The target is a thioredoxin domain-containing protein from Comamonadaceae.

Target sequence: MANASAIEPTVRVVCLCASWCGVCRDFVSQYQETMRATPSVVFDWYDIEDDVERLGDVDVESFPCILIGVQGEPVFFGPITPNRGSLELLIQRAPNMTPLPQSQVDRDRLETILRIK

Starting nanobody binder, numbered sequentially along the chain: QVQLQESGGGLVQPGGSLRLSCSASGSDFRIMDMGWYRQALGKQRELVANISSDGSTEYIDSVKGRFTISRDNAKNMVYLQMNSLKPEDTAVYFCNAEVILRGGGGRLRQYWGQGTQVTVSS

This is the structural model for those sequences.
């Protein structure tokens, strides 16, 4: 059986948000629209308080915070403008982004988040 | 966990009709956003139609006026009525469910069926 993931790099997008944040609640529909438009990309959404056991102590300063991995390597971690266009552009660029440096303080944690089943 | 099973695919002549069905089990169907996607040979999977838990619908431009998505919450079923079929509609059609888990702070989960082949022969 051919492995479809071996043809194109697997891109994974993780949104880190909080249910008490109005920007997060407003962003859900934009995230869903992006997800439906890019069905080859794996999307996850976690709450930094409700999912703390899965996420650990990840440092999120503002919402929405996006983590993108390519073949399990984190290539982007940070806040974005909360609309579909900004997210789609970032996804489009992801395969050409340089992985985050090994010296980045939280890199191991970001890798762990990208492996959550 | 949500399990989805498609049926209703087959071979049809151009201009013909097919009705795809998808049964959903394993969670509360009423809170699911349901959709149909298709993947033609050598192409990426694309959205065809979506029906939200509140009944509102969306379609891609190429199927508007020809395809109708509907749901039956009593039977946990979603349907895709496909009329005026064209060779370009040939693909494996996948049922999809999206669930927003409120207790998990707005977490989204997607579930996929195994797919059903639709072939429109010229």
């Amino acid at each position: 059986m051919a492995n479809a993931s071996a043809i194109e790099p697997t891109v994974r997008v993780v949104c880190l948000c909080a249910s008490w944040c109005g920007v997060c609640r407003d962003f859900v529909s934009q995230y869903q629209e992006t997800m439906r438009a890019t069905p080859s990309v794996v999307f996850d959404w976690y709450d930094i308080e409700d999912d703390v056991e899965r996420l650990g102590d990840v440092d999120v300063e503002s919402f929405p915070c996006i983590l993108i991995g390519v073949q399990g390597e984190p290539v982007f971690f940070g806040p974005i403008t909360p609309n579909r266009g900004s997210l789609e552009l970032l996804i489009q660029r992801a395969p050409n982004m340089t992985p985050l440096p090994q010296s980045q303080v939280d890199r191991d944690r970001l890798e762990t988040i990208l492996r959550i089943k | 966990q949500v399990q989805l099973q498609e049926s209703g695919g087959g071979l049809v002549q151009p201009g013909g009709s097919l009705r795809l069905s998808c049964s959903a089990s394993g969670s509360d169907f009423r809170i699911m956003d349901m959709g149909w996607y298709r993947q033609a040979l050598g192409k990426q999977r694309e959205l065809v139609a979506n029906i939200s838990s509140d009944g509102s619908t969306e379609y891609i431009d190429s199927v508007k006026g020809r395809f109708t998505i509907s749901r039956d919450n009593a039977k946990n079923m979603v349907y895709l009525q496909m009329n005026s079929l064209k060779p370009e509609d040939t693909a494996v059609y996948f049922c999809n469910a999206e669930v927003i888990l409120r207790g998990g702070g707005g977490r989204l989960r997607q579930y996929w069926g195994q797919g059903t082949q639709v072939t429109v022969s010229s």

All structures and binding outcomes described here were computed, not measured.

## Design 1: position 101

I'd call leucine 101 to isoleucine, in the binder's CDR3 loop, neutral for predicted binding. Neither side chain made lasting contact with the target, and the starting sequence remained the baseline.

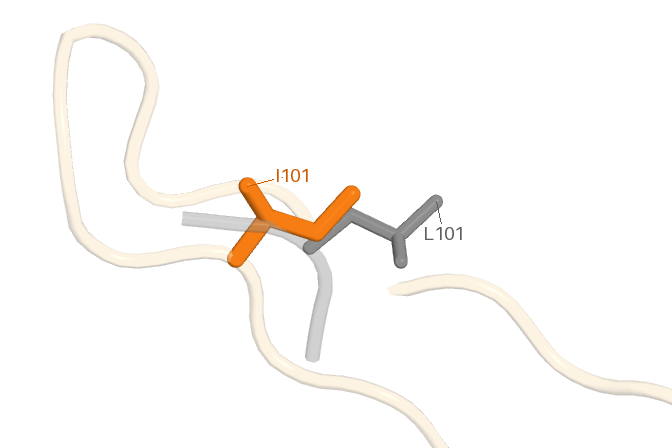
Leucine 101 to isoleucine, with the old side chain gray and the new orange; target residues, blue elsewhere, are too distant to appear. Throughout, dashed lines are the polar contacts of just the one model drawn; the text goes by what most predictions agree on, which may be fewer bonds.

## Design 2: position 98

With glutamate 98 to histidine in CDR3, predicted binding came out far stronger than for the baseline. Glutamate had formed a salt bridge with target Arg36 and a hydrogen bond with Gln32. Histidine hydrogen-bonded to Arg36 and lay against it, Gln32 and Met35. The binder shifted, bringing its Leu47 onto target Arg36 and its Ile100 onto target Gln32 and Trp45, which may have outweighed the lost salt bridge. This became the baseline.

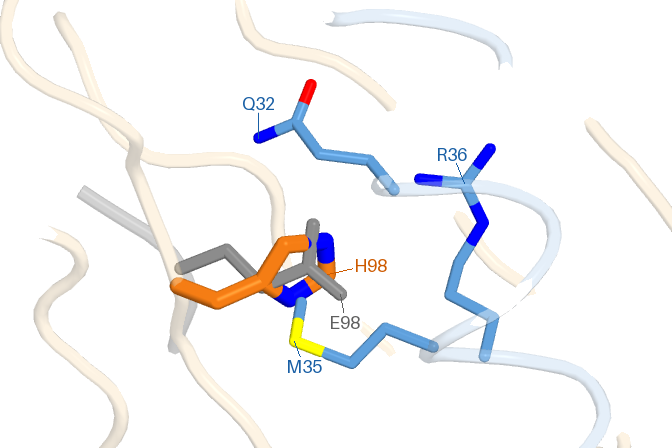
Glutamate 98 to histidine, beside target Gln32, Met35 and Arg36.

## Design 3: positions 100, 106 and 108

In the modelled complex, the variant combining isoleucine 100 to proline, glycine 106 to leucine and leucine 108 to phenylalanine bound less favorably than the baseline. Proline gave up isoleucine's contacts with target Val28, Gln32 and Trp45, although Leu106 reached Val28 and Trp45. Phe108 kept target Met35 but lost Phe43. In the shifted pose, binder Asp33 and His98 also lost their polar bonds to target Arg36. The edits were dropped.

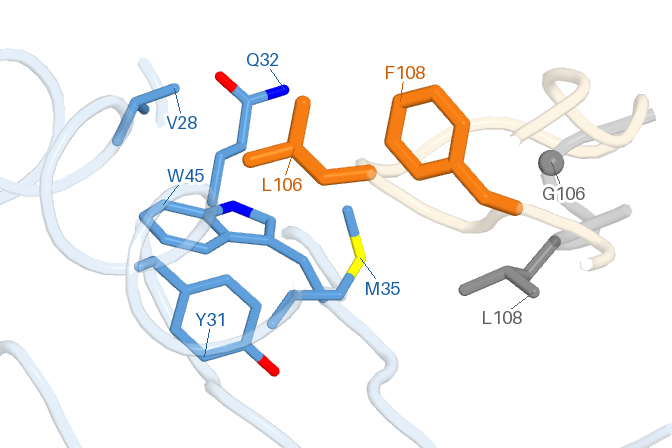
Glycine 106 to leucine and leucine 108 to phenylalanine near target Val28, Met35 and Trp45, with the old binder overlaid on the new pose.

## Design 4: position 108

Leucine 108 to tyrosine greatly weakened predicted binding and was discarded. Leucine had nestled against the target's hydrophobic Met35 and Phe43. A larger ring with a polar tip may fit there poorly, but the variant could not be placed reliably enough to tell.

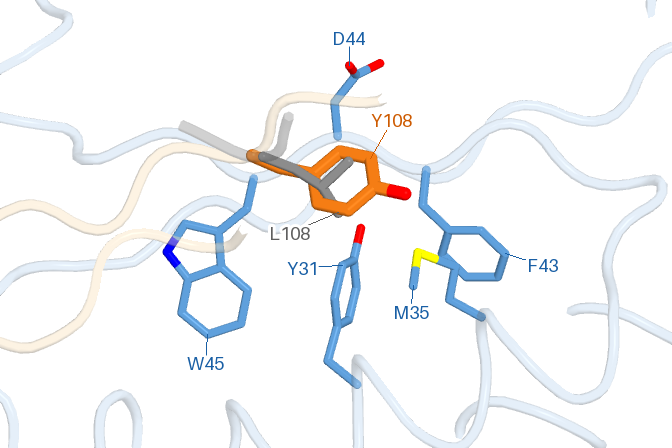
Leucine 108 to tyrosine, near target Tyr31, Met35 and Phe43.

## Design 5: positions 103, 107 and 110

Given glycine 103 to tyrosine, arginine 107 to glutamate and glutamine 110 to tyrosine, the model expected much diminished binding. The pose moved, and position 107 traded contact with target Tyr46 for a slight brush with Trp45. Tyr103 found no stable partner, while Tyr110 only grazed target Val42 and Phe43. This design alone could not apportion the loss, and the baseline stood.

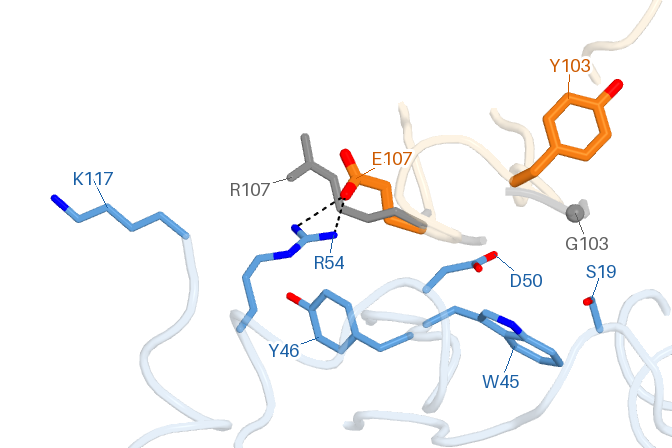
Arginine 107 to glutamate and glycine 103 to tyrosine, with target Trp45, Tyr46 and Asp50.

## Design 6: position 58

I'd call glutamate 58 to phenylalanine, in CDR2, a heavy loser for predicted binding. Glutamate had formed a salt bridge with target Arg36, which an uncharged ring cannot do. That plausibly explained the loss, though the variant's placement was uncertain. Glutamate stayed.

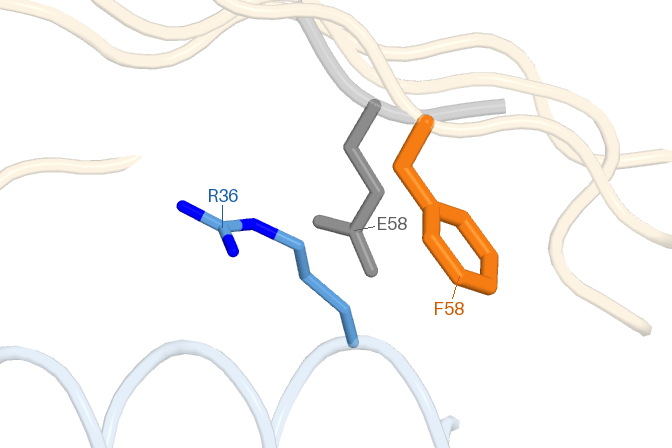
Glutamate 58 to phenylalanine, beside target Arg36.

## Design 7: position 110

With glutamine 110 to tyrosine alone, computed binding came out far weaker than for the baseline. Glutamine had only skimmed target Met35, and the variant gave no trustworthy arrangement, so the contacts offered little explanation. The edit was rejected, and it could by itself have accounted for the loss in design 5.

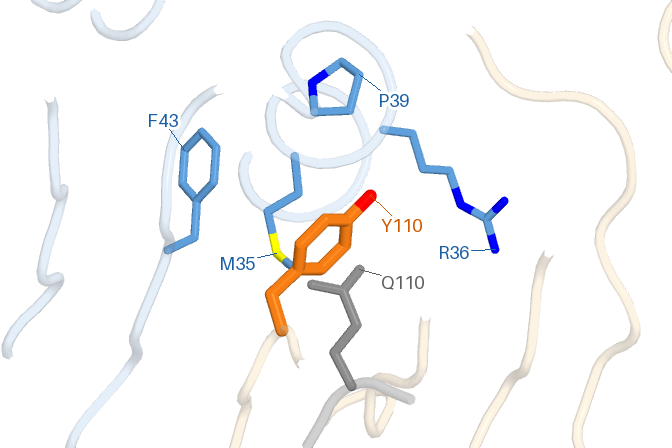
Glutamine 110 to tyrosine, near target Met35, Pro39 and Phe43.

## Design 8: position 103

In the modelled complex, the glycine 103 to tyrosine variant bound more favorably than the baseline. Both residues merely grazed target Asp50, so the benefit was probably indirect, perhaps through a less flexible loop. Hydrogen bonds appeared between binder Asp33 and target Gln32, and between the binder's Gly106 backbone and target Asp51. Tyr103 joined His98 in the baseline.

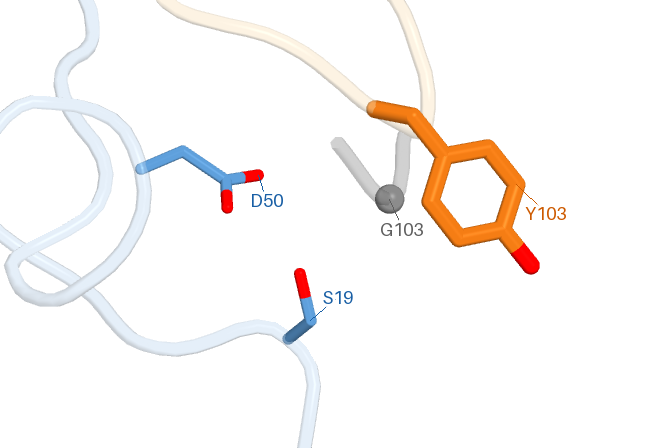
Glycine 103 to tyrosine, with target Ser19 and Asp50.

## Design 9: positions 105, 107 and 108

Together, glycine 105 to asparagine, arginine 107 to asparagine and leucine 108 to methionine sharply weakened predicted binding. In the updated baseline, Arg107 had formed salt bridges with target Asp47 and Asp50 and hydrogen bonds with Ser19 and Trp45. Asn107 simply rested on target Tyr46. Met108 kept leucine's partners and position 105 stayed peripheral, making the lost arginine the likeliest cause, though an unproven one. None was kept.

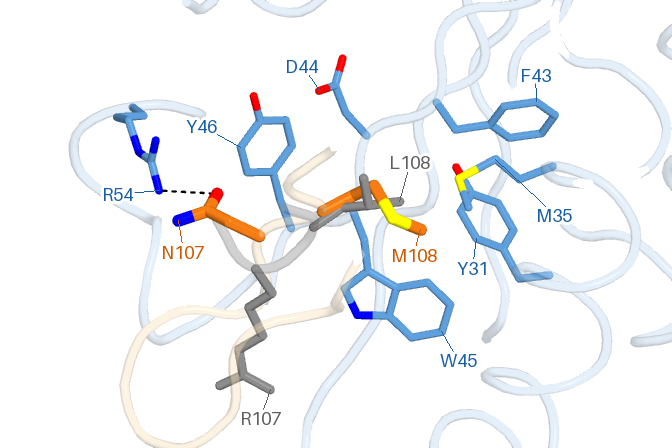
Leucine 108 to methionine and arginine 107 to asparagine, near target Met35, Phe43 and Tyr46.

## Design 10: positions 100, 101 and 110

Given isoleucine 100 to threonine, leucine 101 to isoleucine and glutamine 110 to arginine, the model expected improved binding. As the pose shifted, Thr100 largely withdrew and Ile101 took over the patch of target Val28, Gln32 and Trp45, adding a backbone hydrogen bond to Gln32. Unlike glutamine, the long Arg110 hydrogen-bonded to the target backbone at Met35, Thr38 and Val41.

Binder Gly106 also paired backbones with target Trp45, and binder Glu58 gained a salt bridge to target Arg84. All three edits entered the baseline, their separate contributions unresolved.

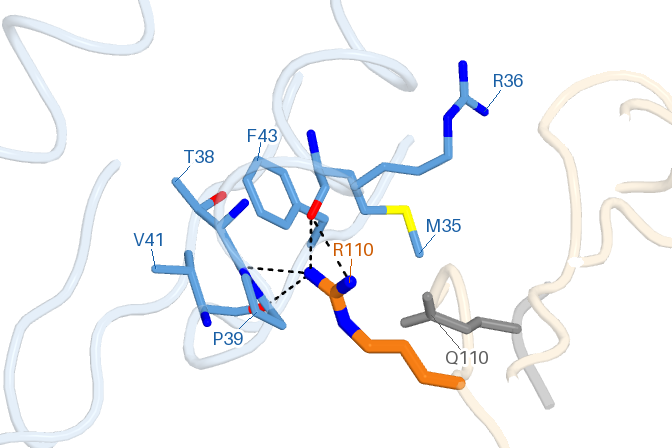
Glutamine 110 to arginine, beside target Met35, Thr38, Pro39 and Val41.

## Design 11: position 98

I'd call histidine 98 to valine a loser by a wide margin for predicted binding. Valine still touched target Met35 but lost histidine's contact and hydrogen bond with Arg36, and binder Asp33 lost its salt bridge to that arginine. Valine was probably too short and nonpolar to support this cluster. Histidine stayed.

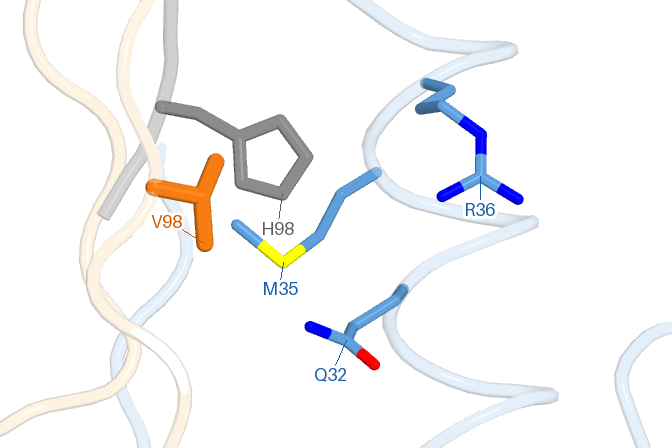
Histidine 98 to valine, with target Gln32, Met35 and Arg36.

## Design 12: positions 101, 105 and 106

With isoleucine 101 to leucine, glycine 105 to valine and glycine 106 to glutamate, predicted binding came out far below the baseline. Ile101 and Gly106 had both engaged target Trp45, and replacing glycines can restrict how a loop bends. Without a dependable structure the cause remained open, and the edits were set aside.

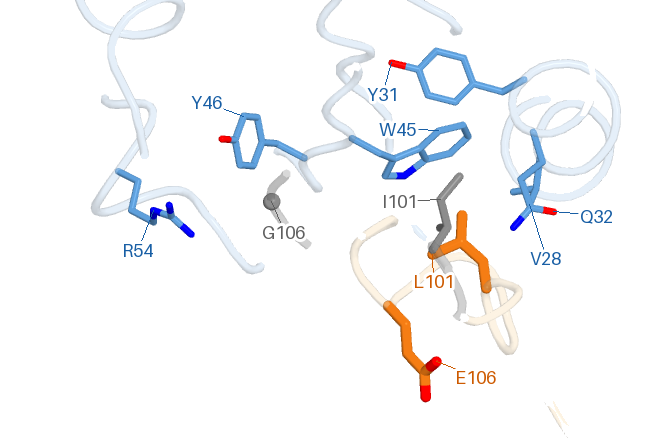
Isoleucine 101 to leucine and glycine 106 to glutamate, near target Val28, Gln32 and Trp45.

## Design 13: positions 105, 106 and 107

In the computed complex, the variant with glycine 105 to phenylalanine, glycine 106 to serine and arginine 107 to asparagine bound far less favorably. Phe105 found no lasting partner, and Ser106 lost the backbone bond to target Trp45. Asn107 hydrogen-bonded to target Tyr46 and Lys117 but lacked arginine's salt bridge, by then with Asp44. Binder Leu108 also lost its backbone bond to target Phe43, suggesting that the loop had loosened from the target strand. The baseline was unchanged.

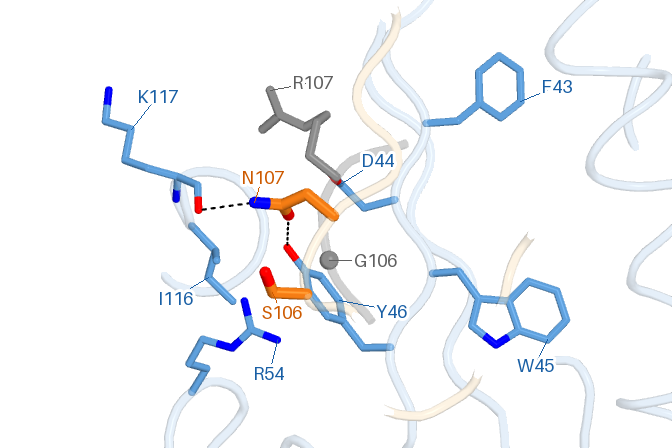
Arginine 107 to asparagine and glycine 106 to serine, with target Asp44, Trp45, Tyr46 and Lys117.

## Design 14: position 110

Reverting arginine 110 to glutamine greatly weakened predicted binding. The shorter, neutral side chain lost the hydrogen bonds to the target backbone at Met35, Thr38 and Val41, and only brushed Met35 and Pro39. This isolated Arg110 as an important part of design 10, probably because its guanidinium group could reach those carbonyls. Arginine was retained.

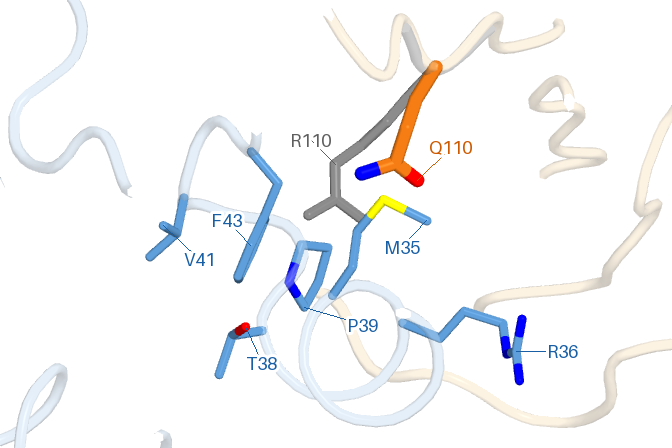
Arginine 110 to glutamine, near target Met35, Thr38 and Val41.

## Design 15: position 107

Given arginine 107 to tyrosine, the model expected much poorer binding. The ring lay against target Tyr46, Arg54, Ile116 and Lys117, but the salt bridge to Asp44 disappeared. So did binder Leu108's backbone bond to target Phe43 and binder His98's hold on target Arg36. The new surface contact apparently could not repay those losses, and the edit was dropped.

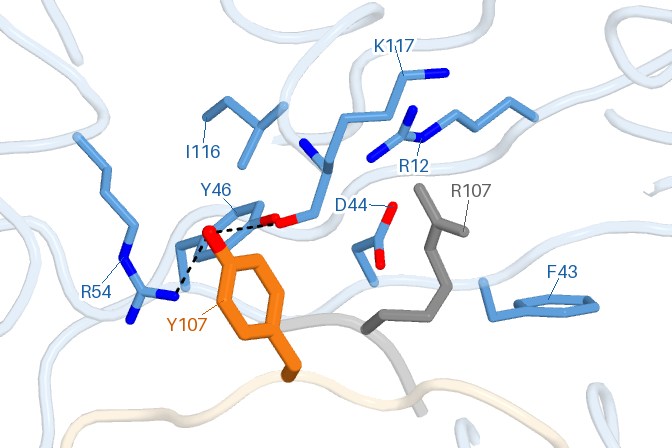
Arginine 107 to tyrosine, among target Asp44, Tyr46, Arg54, Ile116 and Lys117.

## Design 16: positions 101, 106 and 108

I'd call the combination of isoleucine 101 to leucine, glycine 106 to leucine and leucine 108 to phenylalanine a major loser for predicted binding. Leu108 had fitted against target Tyr31, Met35 and Phe43, while the other two had held Trp45. A ring at 108 again accompanied a loss, but no credible placement emerged and no single edit could be blamed. The baseline stood.

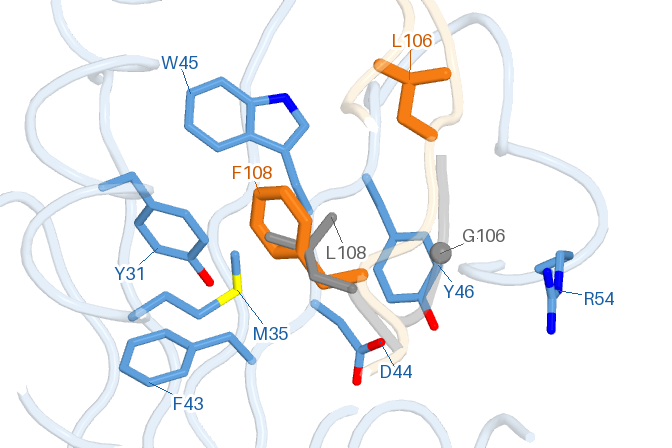
Leucine 108 to phenylalanine and glycine 106 to leucine, near target Tyr31, Met35, Phe43 and Trp45.

## Design 17: positions 98, 109 and 110

With histidine 98 to glutamate, arginine 109 to aspartate and arginine 110 to isoleucine, computed binding came out far weaker. Arg109 had hardly reached target Lys117, whereas His98 and Arg110 had gripped the region around Met35 and Arg36. Removing those two anchors probably explained the result, although the new geometry was unreliable. The edits were discarded.

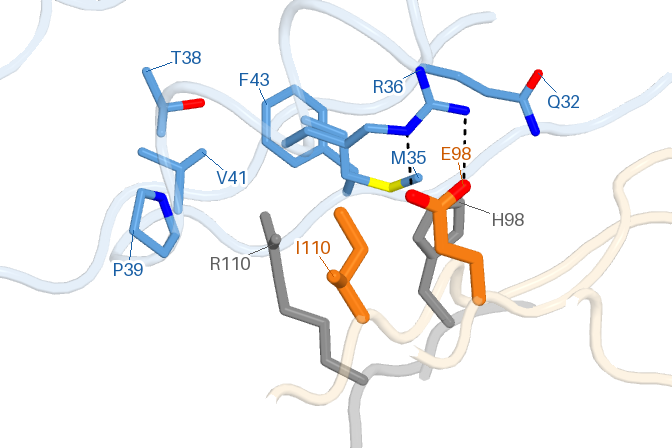
Arginine 110 to isoleucine and histidine 98 to glutamate, with target Met35, Arg36, Thr38 and Val41.

## Design 18: position 106

In the modelled complex, the glycine 106 to histidine variant bound far less favorably than the baseline. Its backbone bond to target Trp45 survived, so the local contacts did not explain the loss. Farther away, binder His98 let go of target Arg36, and binder Glu58 lost its salt bridge to target Arg84, hinting that the added bulk disturbed the wider fit. Glycine stayed.

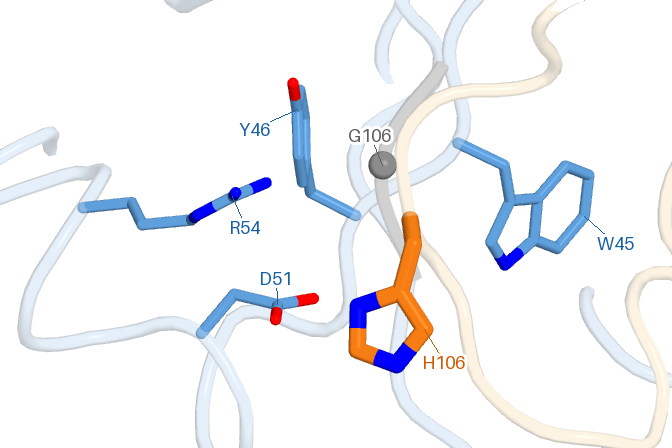
Glycine 106 to histidine, beside target Trp45, Tyr46, Asp51 and Arg54.

## Design 19: position 101

Isoleucine 101 to tyrosine weakened predicted binding. Tyrosine still lay against target Val28 and Trp45 but lost both the contact and the backbone hydrogen bond with Gln32. Binder His98 also lost its hydrogen bond to target Arg36. The ring seemed a poorer fit than compact isoleucine and was not adopted.

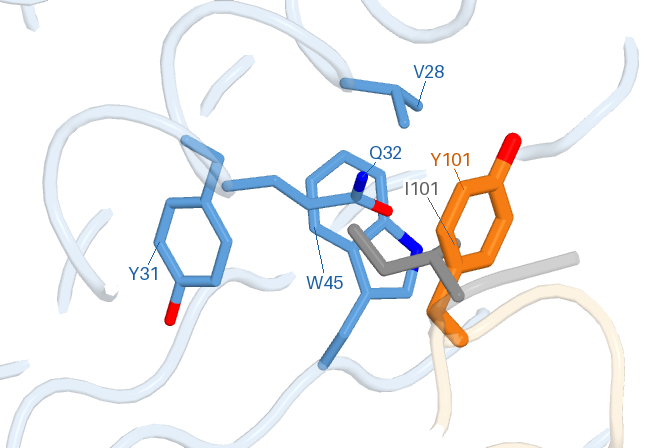
Isoleucine 101 to tyrosine, near target Val28, Gln32 and Trp45.

## What the predictions favored

Design 10 was the best overall, with a confidently modelled interface and far stronger predicted binding than the start. It carried glutamate 98 to histidine, isoleucine 100 to threonine, leucine 101 to isoleucine, glycine 103 to tyrosine and glutamine 110 to arginine.

Final sequence: QVQLQESGGGLVQPGGSLRLSCSASGSDFRIMDMGWYRQALGKQRELVANISSDGSTEYIDSVKGRFTISRDNAKNMVYLQMNSLKPEDTAVYFCNAHVTIRYGGGRLRRYWGQGTQVTVSS

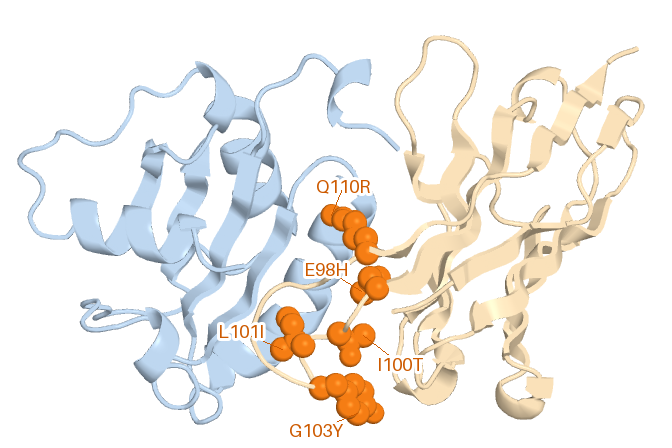
The final complex, with the target pale blue, the binder pale orange and the side chains that differ from the start as orange spheres.

The predictions favored a binder that surrounded target Arg36 with acidic side chains at 33 and 58 and a hydrogen-bonding histidine at 98, supported by its Tyr37, Leu47 and Asn50. They also favored arginine at 110 to reach the target backbone at the end of that helix, and, in the final pose, a compact hydrophobic isoleucine at 101 against target Val28, Gln32 and Trp45.

Along the target strand from Phe43 to Trp45, the preferred binder residues were glycine at 106 and leucine at 108, both pairing backbone to backbone, with a positive arginine between them facing target Asp44. Tyrosine at 103 helped, apparently indirectly. The edits to avoid, by these predictions, were aromatic rings at 101, 107, 108 or 110, any of the side chains tried in place of glycine at 106, and nonpolar replacements for the polar partners of target Arg36.